# Mutating an antibody Fv against bacterial TnpV

The target is the bacterial protein TnpV: MTTMKNSIHDNANGLDYTLVNDHYLPNLTAAAPTEQHPTGRWGRLHKMYLKEQHPIRYNQLLLSGELGGYLAKLDKQVEEQLALTVRQMREAEGVTEALKAADQLEWVRRMNSIRNRAEEIVKAELIFV

The starting Fv, numbered sequentially along each chain: VH: QVQLVQSGAEVKKPGASVKVSCKGSGYTSDFYKNHWVRQAPGQRLEWIGEIIVIWGIIKYNQKFKGRVTLTVDISASTAYMELSSLRSEDTAVYYCARRDLPRLLSGSEIWGQGTLVTVSS VL: DVVMTQSPLSLPVTPGEPASISCRSSQSLVLKSGYSMLNWYLQKPGQSPQLLIYGASYLLSGVPDRFSGSGSGTDFTLKISRVEAEDVGVYYCMQSVKVPRTFGQGTKVEIK

Predicted complex (target, then binder):
């Protein structure tokens, strides 16, 4: 008679199982039920766009369980692109630490303009596609 | 390292269809825009349409509405442009281009070598 | 469609001299933020087009700094401070604010 362990791990699917009433049930812990990733501002904005303008594609991603992961990946990629775009605009437009020291108000005005323009590019090219 | 390789030149009769392929290699992201542009002899570049691959969003130039179909085989990293009901004025070099959306600053727009499509009776 | 008009259409240049290309659009290309959705491409002889400048003034990585772009709204300029042999080809402006995306007629730059 083989002794049944209270807990086992299935290497094929990566889940842990707990013995309950002579059956092994998967431990659907917070990780499994929370495959939903935190969605940042860009992911939330894109989600609304997909749901409204591409509902078939939205539902495909939702039903496959892939939507949360894709939106989280989009958030990260978009924030990285935004940071790079802001840096390039700063360099091309001469918005430097020397300018900040010489005229802080002008530096702030130019940085706000750069951020706004960079966000418009990101929305047009990455979010409202 | 990244590149797009298009299918070879085609000679077609009026009324036929042509399907041009565009195979990508060296790319690390499925989040990109693929677009098609043509150039008739001695003429300017003309945008045909684009597809945002991961979302399946397609936009067409109205000039080609009903005659052009853009598709992508993601597993083969290959985009396709099919143009039907060919006319002599469709004689042109057809280019595909790809732009990785998350790499706007450092990500260049990469173009295929072009595919000559000749439509003659 | 947004009409893009370039001038000149032909630009012979002595090596080492500057070149300037104008592009005008029939509609504003500017977003609310002040960003202009205007790109510049170069098509060298026998080659596919390549993107040089996006957003009217931002050079892509690897593009020599002798290239510059300026302008806003409807009037745009590409300048080459000192033309080199590898700069020959046809330059196109393109707007990306409206569908269909549209190109200018092209400006053929060549060494005289």
């Amino acid at each position: 008679m083989t002794t049944m362990k209270n807990s086992i791990h299935d290497n094929a699917n990566g889940l842990d199982y707990t013995l309950v009433n002579d059956h092994y049930l998967p431990n659907l812990t917070a990780a499994a039920p929370t495959e939903q990733h935190p969605t940042g501002r860009w992911g939330r904005l894109h989600k609304m766009y997909l749901k409204e303008q591409h509902p078939i594609r939205y539902n495909q991603l939702l039903l496959s369980g892939e939507l949360g992961g894709y939106l989280a990946k989009l958030d990260k990629q978009v924030e990285e692109q935004l940071a790079l775009t802001v840096r390039q605009m700063r360099e091309a437009e001469g918005v430097t630490e020397a300018l900040k020291a010489a005229d802080q108000l002008e530096w702030v005005r130019r940085m706000n303009s750069i951020r706004n323009r960079a966000e418009e590019i990101v929305k047009a090219e990455l979010i409202f596609v | 390292q990244v590149q797009l390789v298009q299918s070879g030149a085609e000679v077609k009769k009026p009324g036929a269809s042509v399907k041009v392929s565009c195979k990508g290699s060296g790319y690390t992201s499925d989040f990109y825009k693929n677009h098609w542009v043509r150039q008739a002899p001695g003429q300017r570049l003309e945008w045909i349409g684009e597809i945002i691959v991961i979302w399946g969003i397609i936009k067409y130039n109205q000039k080609f509405k009903g005659r052009v179909t853009l598709t992508v085989d993601i597993s083969a990293s290959t985009a396709y442009m099919e143009l039907s009901s060919l006319r002599s004025e469709d004689t042109a070099v057809y280019y595909c281009a790809r732009r990785d959306l998350p790499r706007l600053l450092s990500g260049s727009e990469i173009w295929g070598q072009g595919t000559l499509v000749t439509v003659s009776s | 469609d947004v009409v893009m008009t370039q001038s000149p259409l032909s630009l012979p240049v002595t090596p080492g001299e500057p070149a300037s290309i104008s592009c005008r659009s029939s509609q504003s290309l500017v977003l609310k933020s002040g960003y202009s959705m205007l790109n510049w491409y170069l098509q060298k002889p026998g080659q596919s087009p390549q993107l040089l400048i996006y957003g009217a003034s931002y050079l892509l990585s690897g593009v020599p700094d002798r290239f510059s772009g300026s302008g806003s709204g409807t009037d745009f300029t590409l300048k080459i401070s000192r033309v080199e042999a590898e700069d020959v080809g046809v330059y196109y402006c393109m707007q990306s604010v409206k569908v269909p995306r549209t190109f200018g007629q092209g400006t053929k730059v060549e060494i005289k």

All structures and binding effects described here come from computational prediction, not from experiments.

## VH P to S at position 102

The starting proline, in CDR-H3, only grazes target Q81 and L126. Serine is predicted to improve binding greatly, and this variant becomes the template.

S102 makes a backbone hydrogen bond with target Q81, and nearby VH L104 gains contact with target V122. Removing proline's ring probably lets the loop settle more comfortably.

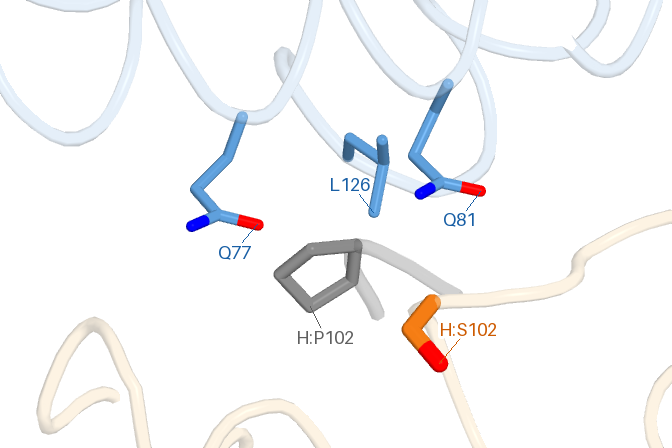
VH P (gray) to S (orange) at position 102, with target Q77, Q81 and L126 in blue. Only one of the repeated predictions is pictured each time, with dashes for its possible hydrogen bonds; the text goes by what most predictions agree on, which may be fewer bonds.

## VH W to P at position 55 and S to L at position 102

In CDR-H2, W55 lies against target Y70 and L74 and hydrogen-bonds to R57 and the L126 backbone. VH S102 bonds to target Q81. Predicted affinity is lower for the pair, so the template stays.

L102 keeps its backbone bond and reaches target Q77, but P55 loses target L74 and L126. The missing indole is a plausible cause, though neither mutation is isolated.

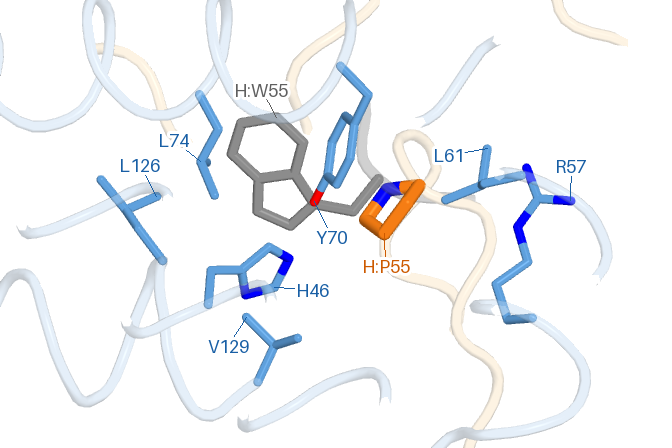
VH W to P at position 55, near target R57, Y70, L74 and L126.

## VH W to F at position 55

The same tryptophan, beside target Y70 and L74, now changes alone. Phenylalanine is predicted to destabilize the complex.

F55 touches target H46, Y70, L74, L126 and V129, but its ring cannot donate a hydrogen bond to the L126 backbone. Broader contact apparently does not make up for that.

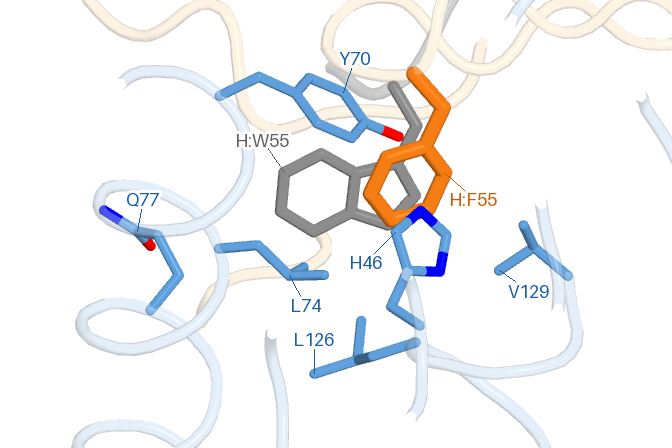
VH W to F at position 55, among target H46, Y70, L74, L126 and V129.

## VH L to Y at position 104

L104 in CDR-H3 nestles among target I121, V122, E125 and L126. With tyrosine, predicted affinity is much lower.

Y104 retains only target I121 and E125. Its long, flat side chain probably fits poorly where leucine meets the target's hydrophobic V122 and L126.

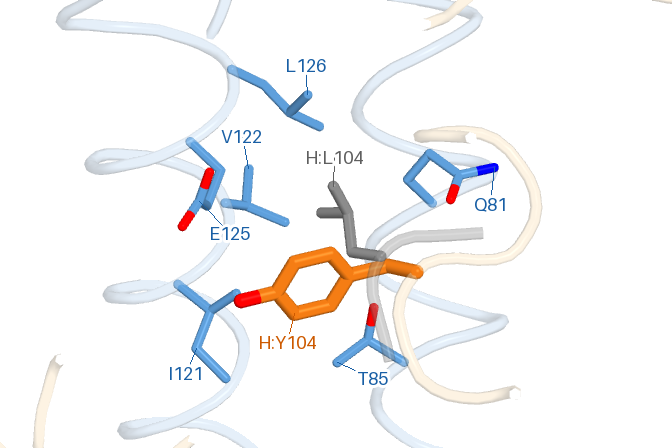
VH L to Y at position 104, with target I121, V122, E125 and L126.

## VH L to S at position 105

Next along the loop, L105 rests on target T85 and Q88. This mutation is predicted to impair binding.

Serine hydrogen-bonds to target Q88 but gives up T85, suggesting that covering this surface is worth more than an added polar bond.

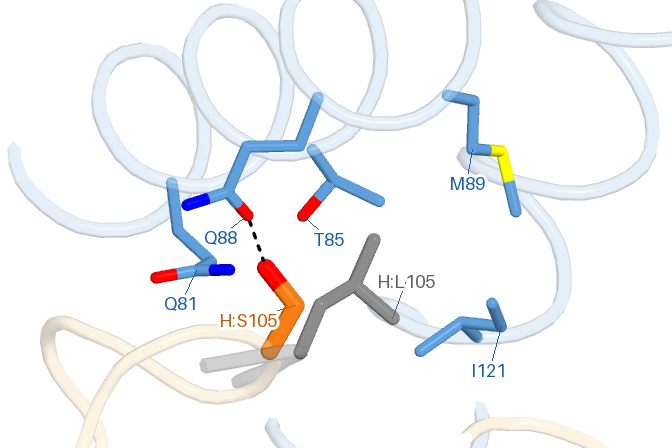
VH L to S at position 105, near target T85 and Q88.

## VH L to T at position 104

Threonine replaces the leucine that contacts target I121, V122, E125 and L126. The change is predicted to destabilize the complex.

The Fv shifts, T104 meets target L84 and Q88 instead, and VH S102 loses its bond to target Q81. Like tyrosine, threonine seems unable to match leucine's hydrophobic shape.

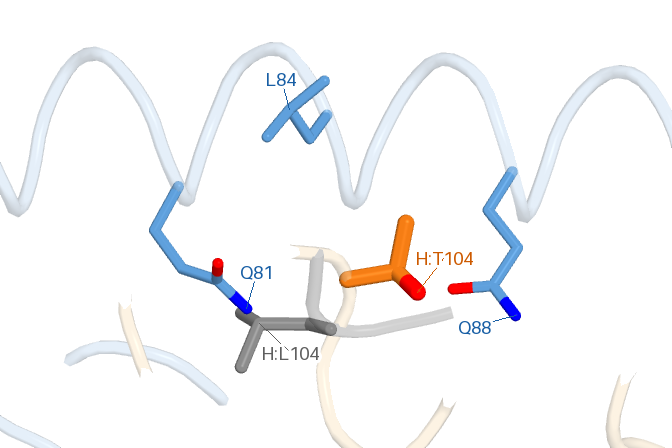
VH L to T at position 104, with the old binder overlaid on the new pose near target Q81, L84 and Q88.

## VH I to F at position 54 and VL L to R at position 59

VH I54 in CDR-H2 touches target K73, while VL L59 in CDR-L2 has no consistent partner. Together the mutations are predicted to stabilize the complex, and both enter the template.

F54 spreads across target Y70, K73 and L74, whereas VL R59 still makes no lasting contact. The ring's wider reach is the likelier explanation, but an arginine contribution cannot be excluded.

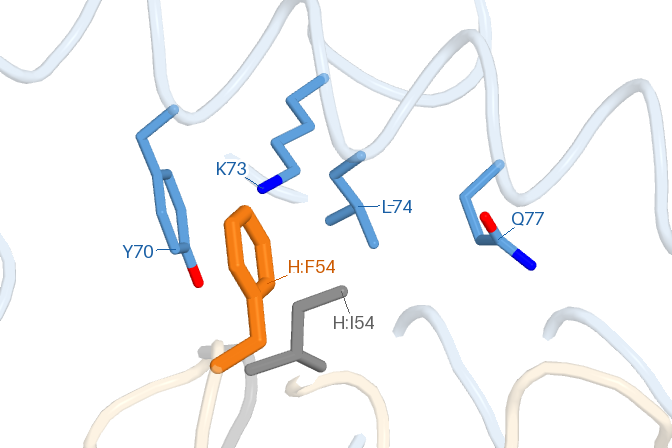
VH I to F at position 54, beside target Y70, K73 and L74.

## VH F to E at position 31 and I to T at position 52

F31 in CDR-H1 leans on target K73 and Q77, and I52 in CDR-H2 meets target V129. This variant has lower predicted affinity than the new template.

T52 preserves its contact, but E31 merely brushes target Q77. Trading aromatic surface for a charge may be the cost, although the two effects cannot be separated.

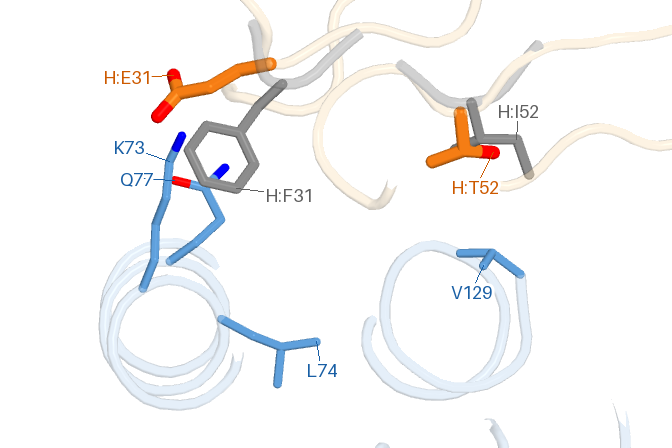
VH F to E at position 31 and I to T at position 52, with target K73, Q77 and V129.

## VH F to L at position 31

Here only the ring against target K73 and Q77 is replaced. Leucine is predicted to impair binding severely.

L31 keeps target Q77 and swaps K73 for L126. Hydrophobicity alone seems insufficient here, though the contacts do not explain so large a drop.

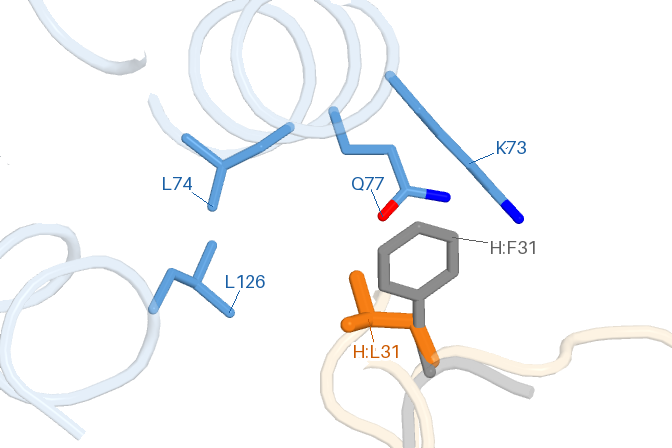
VH F to L at position 31, near target K73, Q77 and L126.

## VH F to L at position 54

The template's F54 spans target Y70, K73 and L74. Predicted affinity falls with leucine.

Like the original isoleucine, L54 reaches only target K73, and the salt bridge from VH D30 to that lysine disappears. Covering the whole helical patch appears to take a ring.

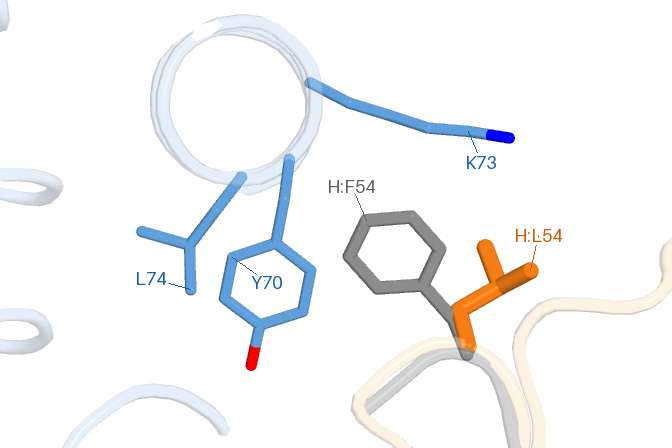
VH F to L at position 54, with target Y70, K73 and L74.

## VH G to L at position 56

G56 in CDR-H2 makes only glancing contact with target R57. Leucine is predicted to destabilize the complex substantially.

L56 gains no real contact, while VH F54 loses target L74 and VH W55 stops packing against target L126. A side chain here may distort the loop carrying both rings.

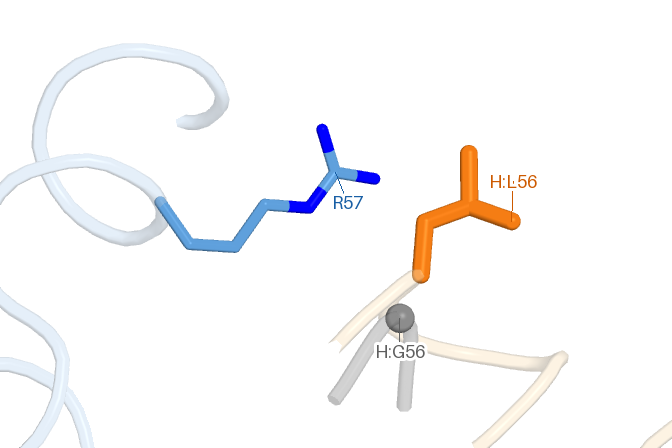
VH G to L at position 56, beside target R57.

## VH G to F at position 56

The same glycine, at the edge of target R57, becomes aromatic. Predicted affinity is far lower.

F56 hardly engages that arginine, the Fv moves, and VH F54 loses target Y70. Both mutations at this position suggest that the loop relies on glycine's small size or backbone freedom.

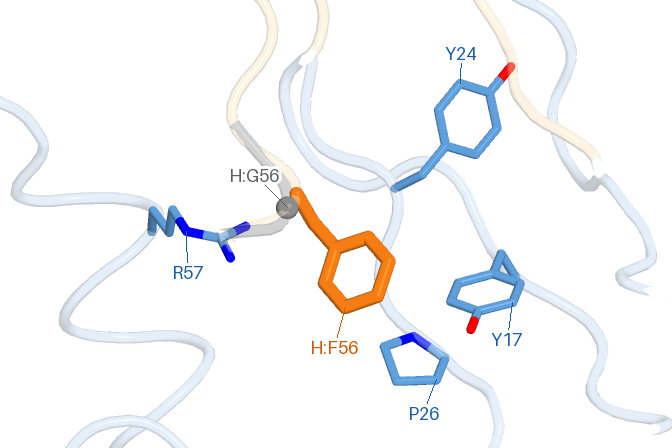
VH G to F at position 56, with the old binder overlaid on the new pose near target Y17, Y24, P26 and R57.

## VH S to N at position 102 and VL S to D at position 33

VH S102 has its backbone bond to target Q81, and VL S33 in CDR-L1 skims target E120. The combination is predicted to impair binding sharply.

D33 sits more closely against target E120, while N102 loses the bond and only grazes target Q77, Q81 and L84. From this variant alone, either change could be responsible.

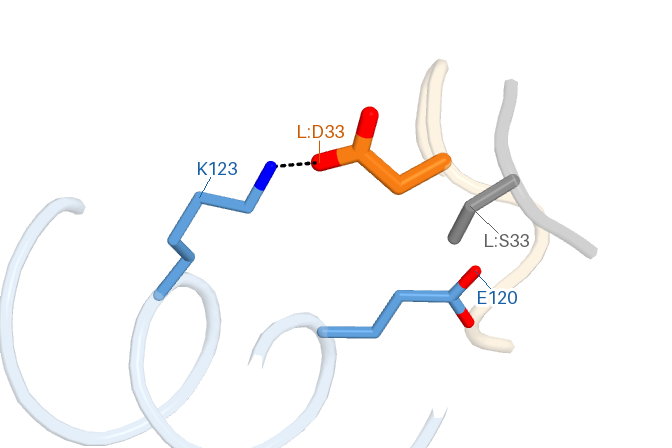
VL S to D at position 33, with the old binder overlaid on the double mutant's pose near target E120 and K123.

## VL S to D at position 33

Now the serine near target E120 changes by itself. Predicted affinity is essentially unchanged, and the template keeps serine.

D33 contacts target E120 and forms a salt bridge with K123, so repulsion and attraction may cancel. This points to VH N102 as the main liability in the previous variant.

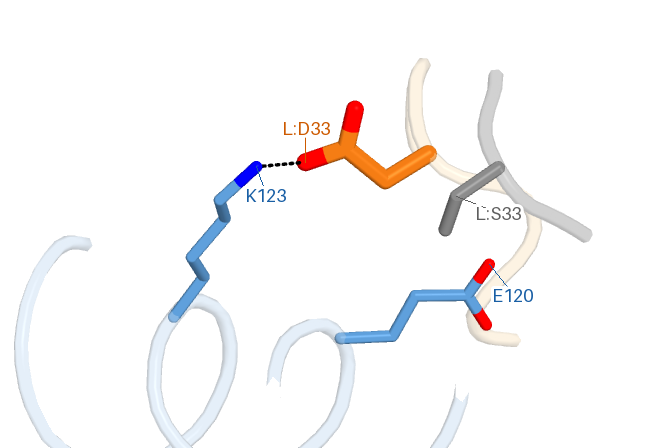
VL S to D at position 33 alone, with the old binder overlaid on the new pose near target E120 and K123.

## VH I to A at position 52

I52 rests against V129, the target's last residue. Alanine is predicted to improve binding and joins the template.

A52 scarcely reaches that valine, but VH F31 gains target L74 and L126, and VH L101 also meets target L126. Some contacts go, including the salt bridge from VH D30 to target K73. Trimming the side chain may let the surrounding loops seat their hydrophobic residues better.

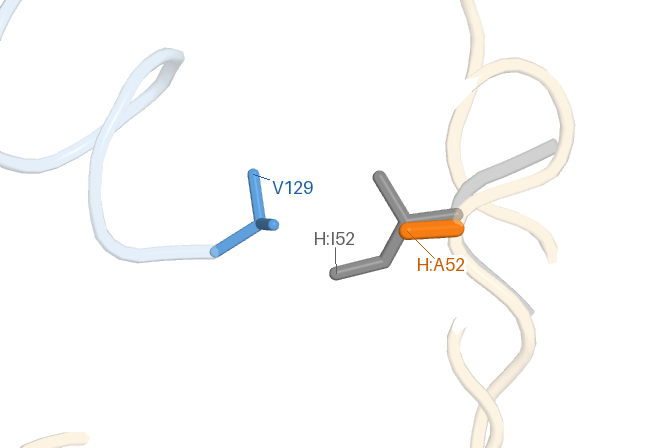
VH I to A at position 52, beside target V129.

## The final design

The best design carries VH I to A at position 52, I to F at position 54 and P to S at position 102, plus VL L to R at position 59. Its predicted affinity is much higher than the starting Fv's, and its interface is modelled with confidence.

The final sequence: VH: QVQLVQSGAEVKKPGASVKVSCKGSGYTSDFYKNHWVRQAPGQRLEWIGEIAVFWGIIKYNQKFKGRVTLTVDISASTAYMELSSLRSEDTAVYYCARRDLSRLLSGSEIWGQGTLVTVSS VL: DVVMTQSPLSLPVTPGEPASISCRSSQSLVLKSGYSMLNWYLQKPGQSPQLLIYGASYRLSGVPDRFSGSGSGTDFTLKISRVEAEDVGVYYCMQSVKVPRTFGQGTKVEIK

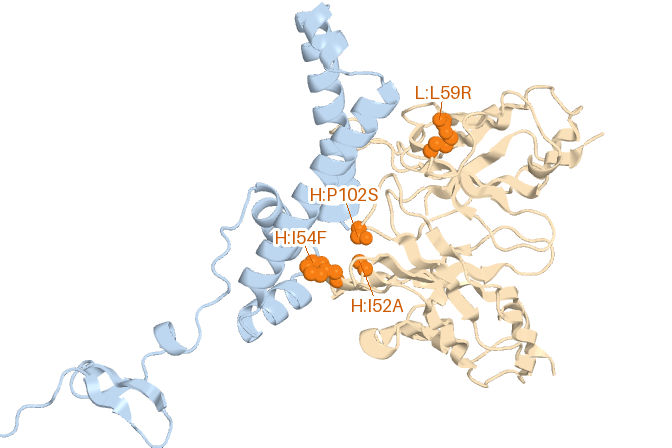
The final complex, with TnpV in pale blue, the Fv in pale orange and the mutated side chains as orange spheres.

## What TnpV wants from a binder

The predictions favor aromatic rings at VH 31, 54 and 55, together covering target Y70, K73, L74, Q77, L126 and V129. Tryptophan suits VH 55, probably because it also hydrogen-bonds to the target backbone. Nearby, small residues do best: alanine at VH 52 and glycine at VH 56.

In CDR-H3, they favor serine at 102, with its backbone bond to target Q81, and leucines at 104 and 105, against target V122 and L126 and target T85 and Q88 respectively. VL Y35 and Y58, never varied here, complete the interface around target I121, while VL 33 accepts serine or aspartate.

The predictions argue against bulk at VH 56, leucine in place of the rings at VH 31 and 54, proline and probably asparagine at VH 102, and more polar replacements for the leucines at VH 104 and 105.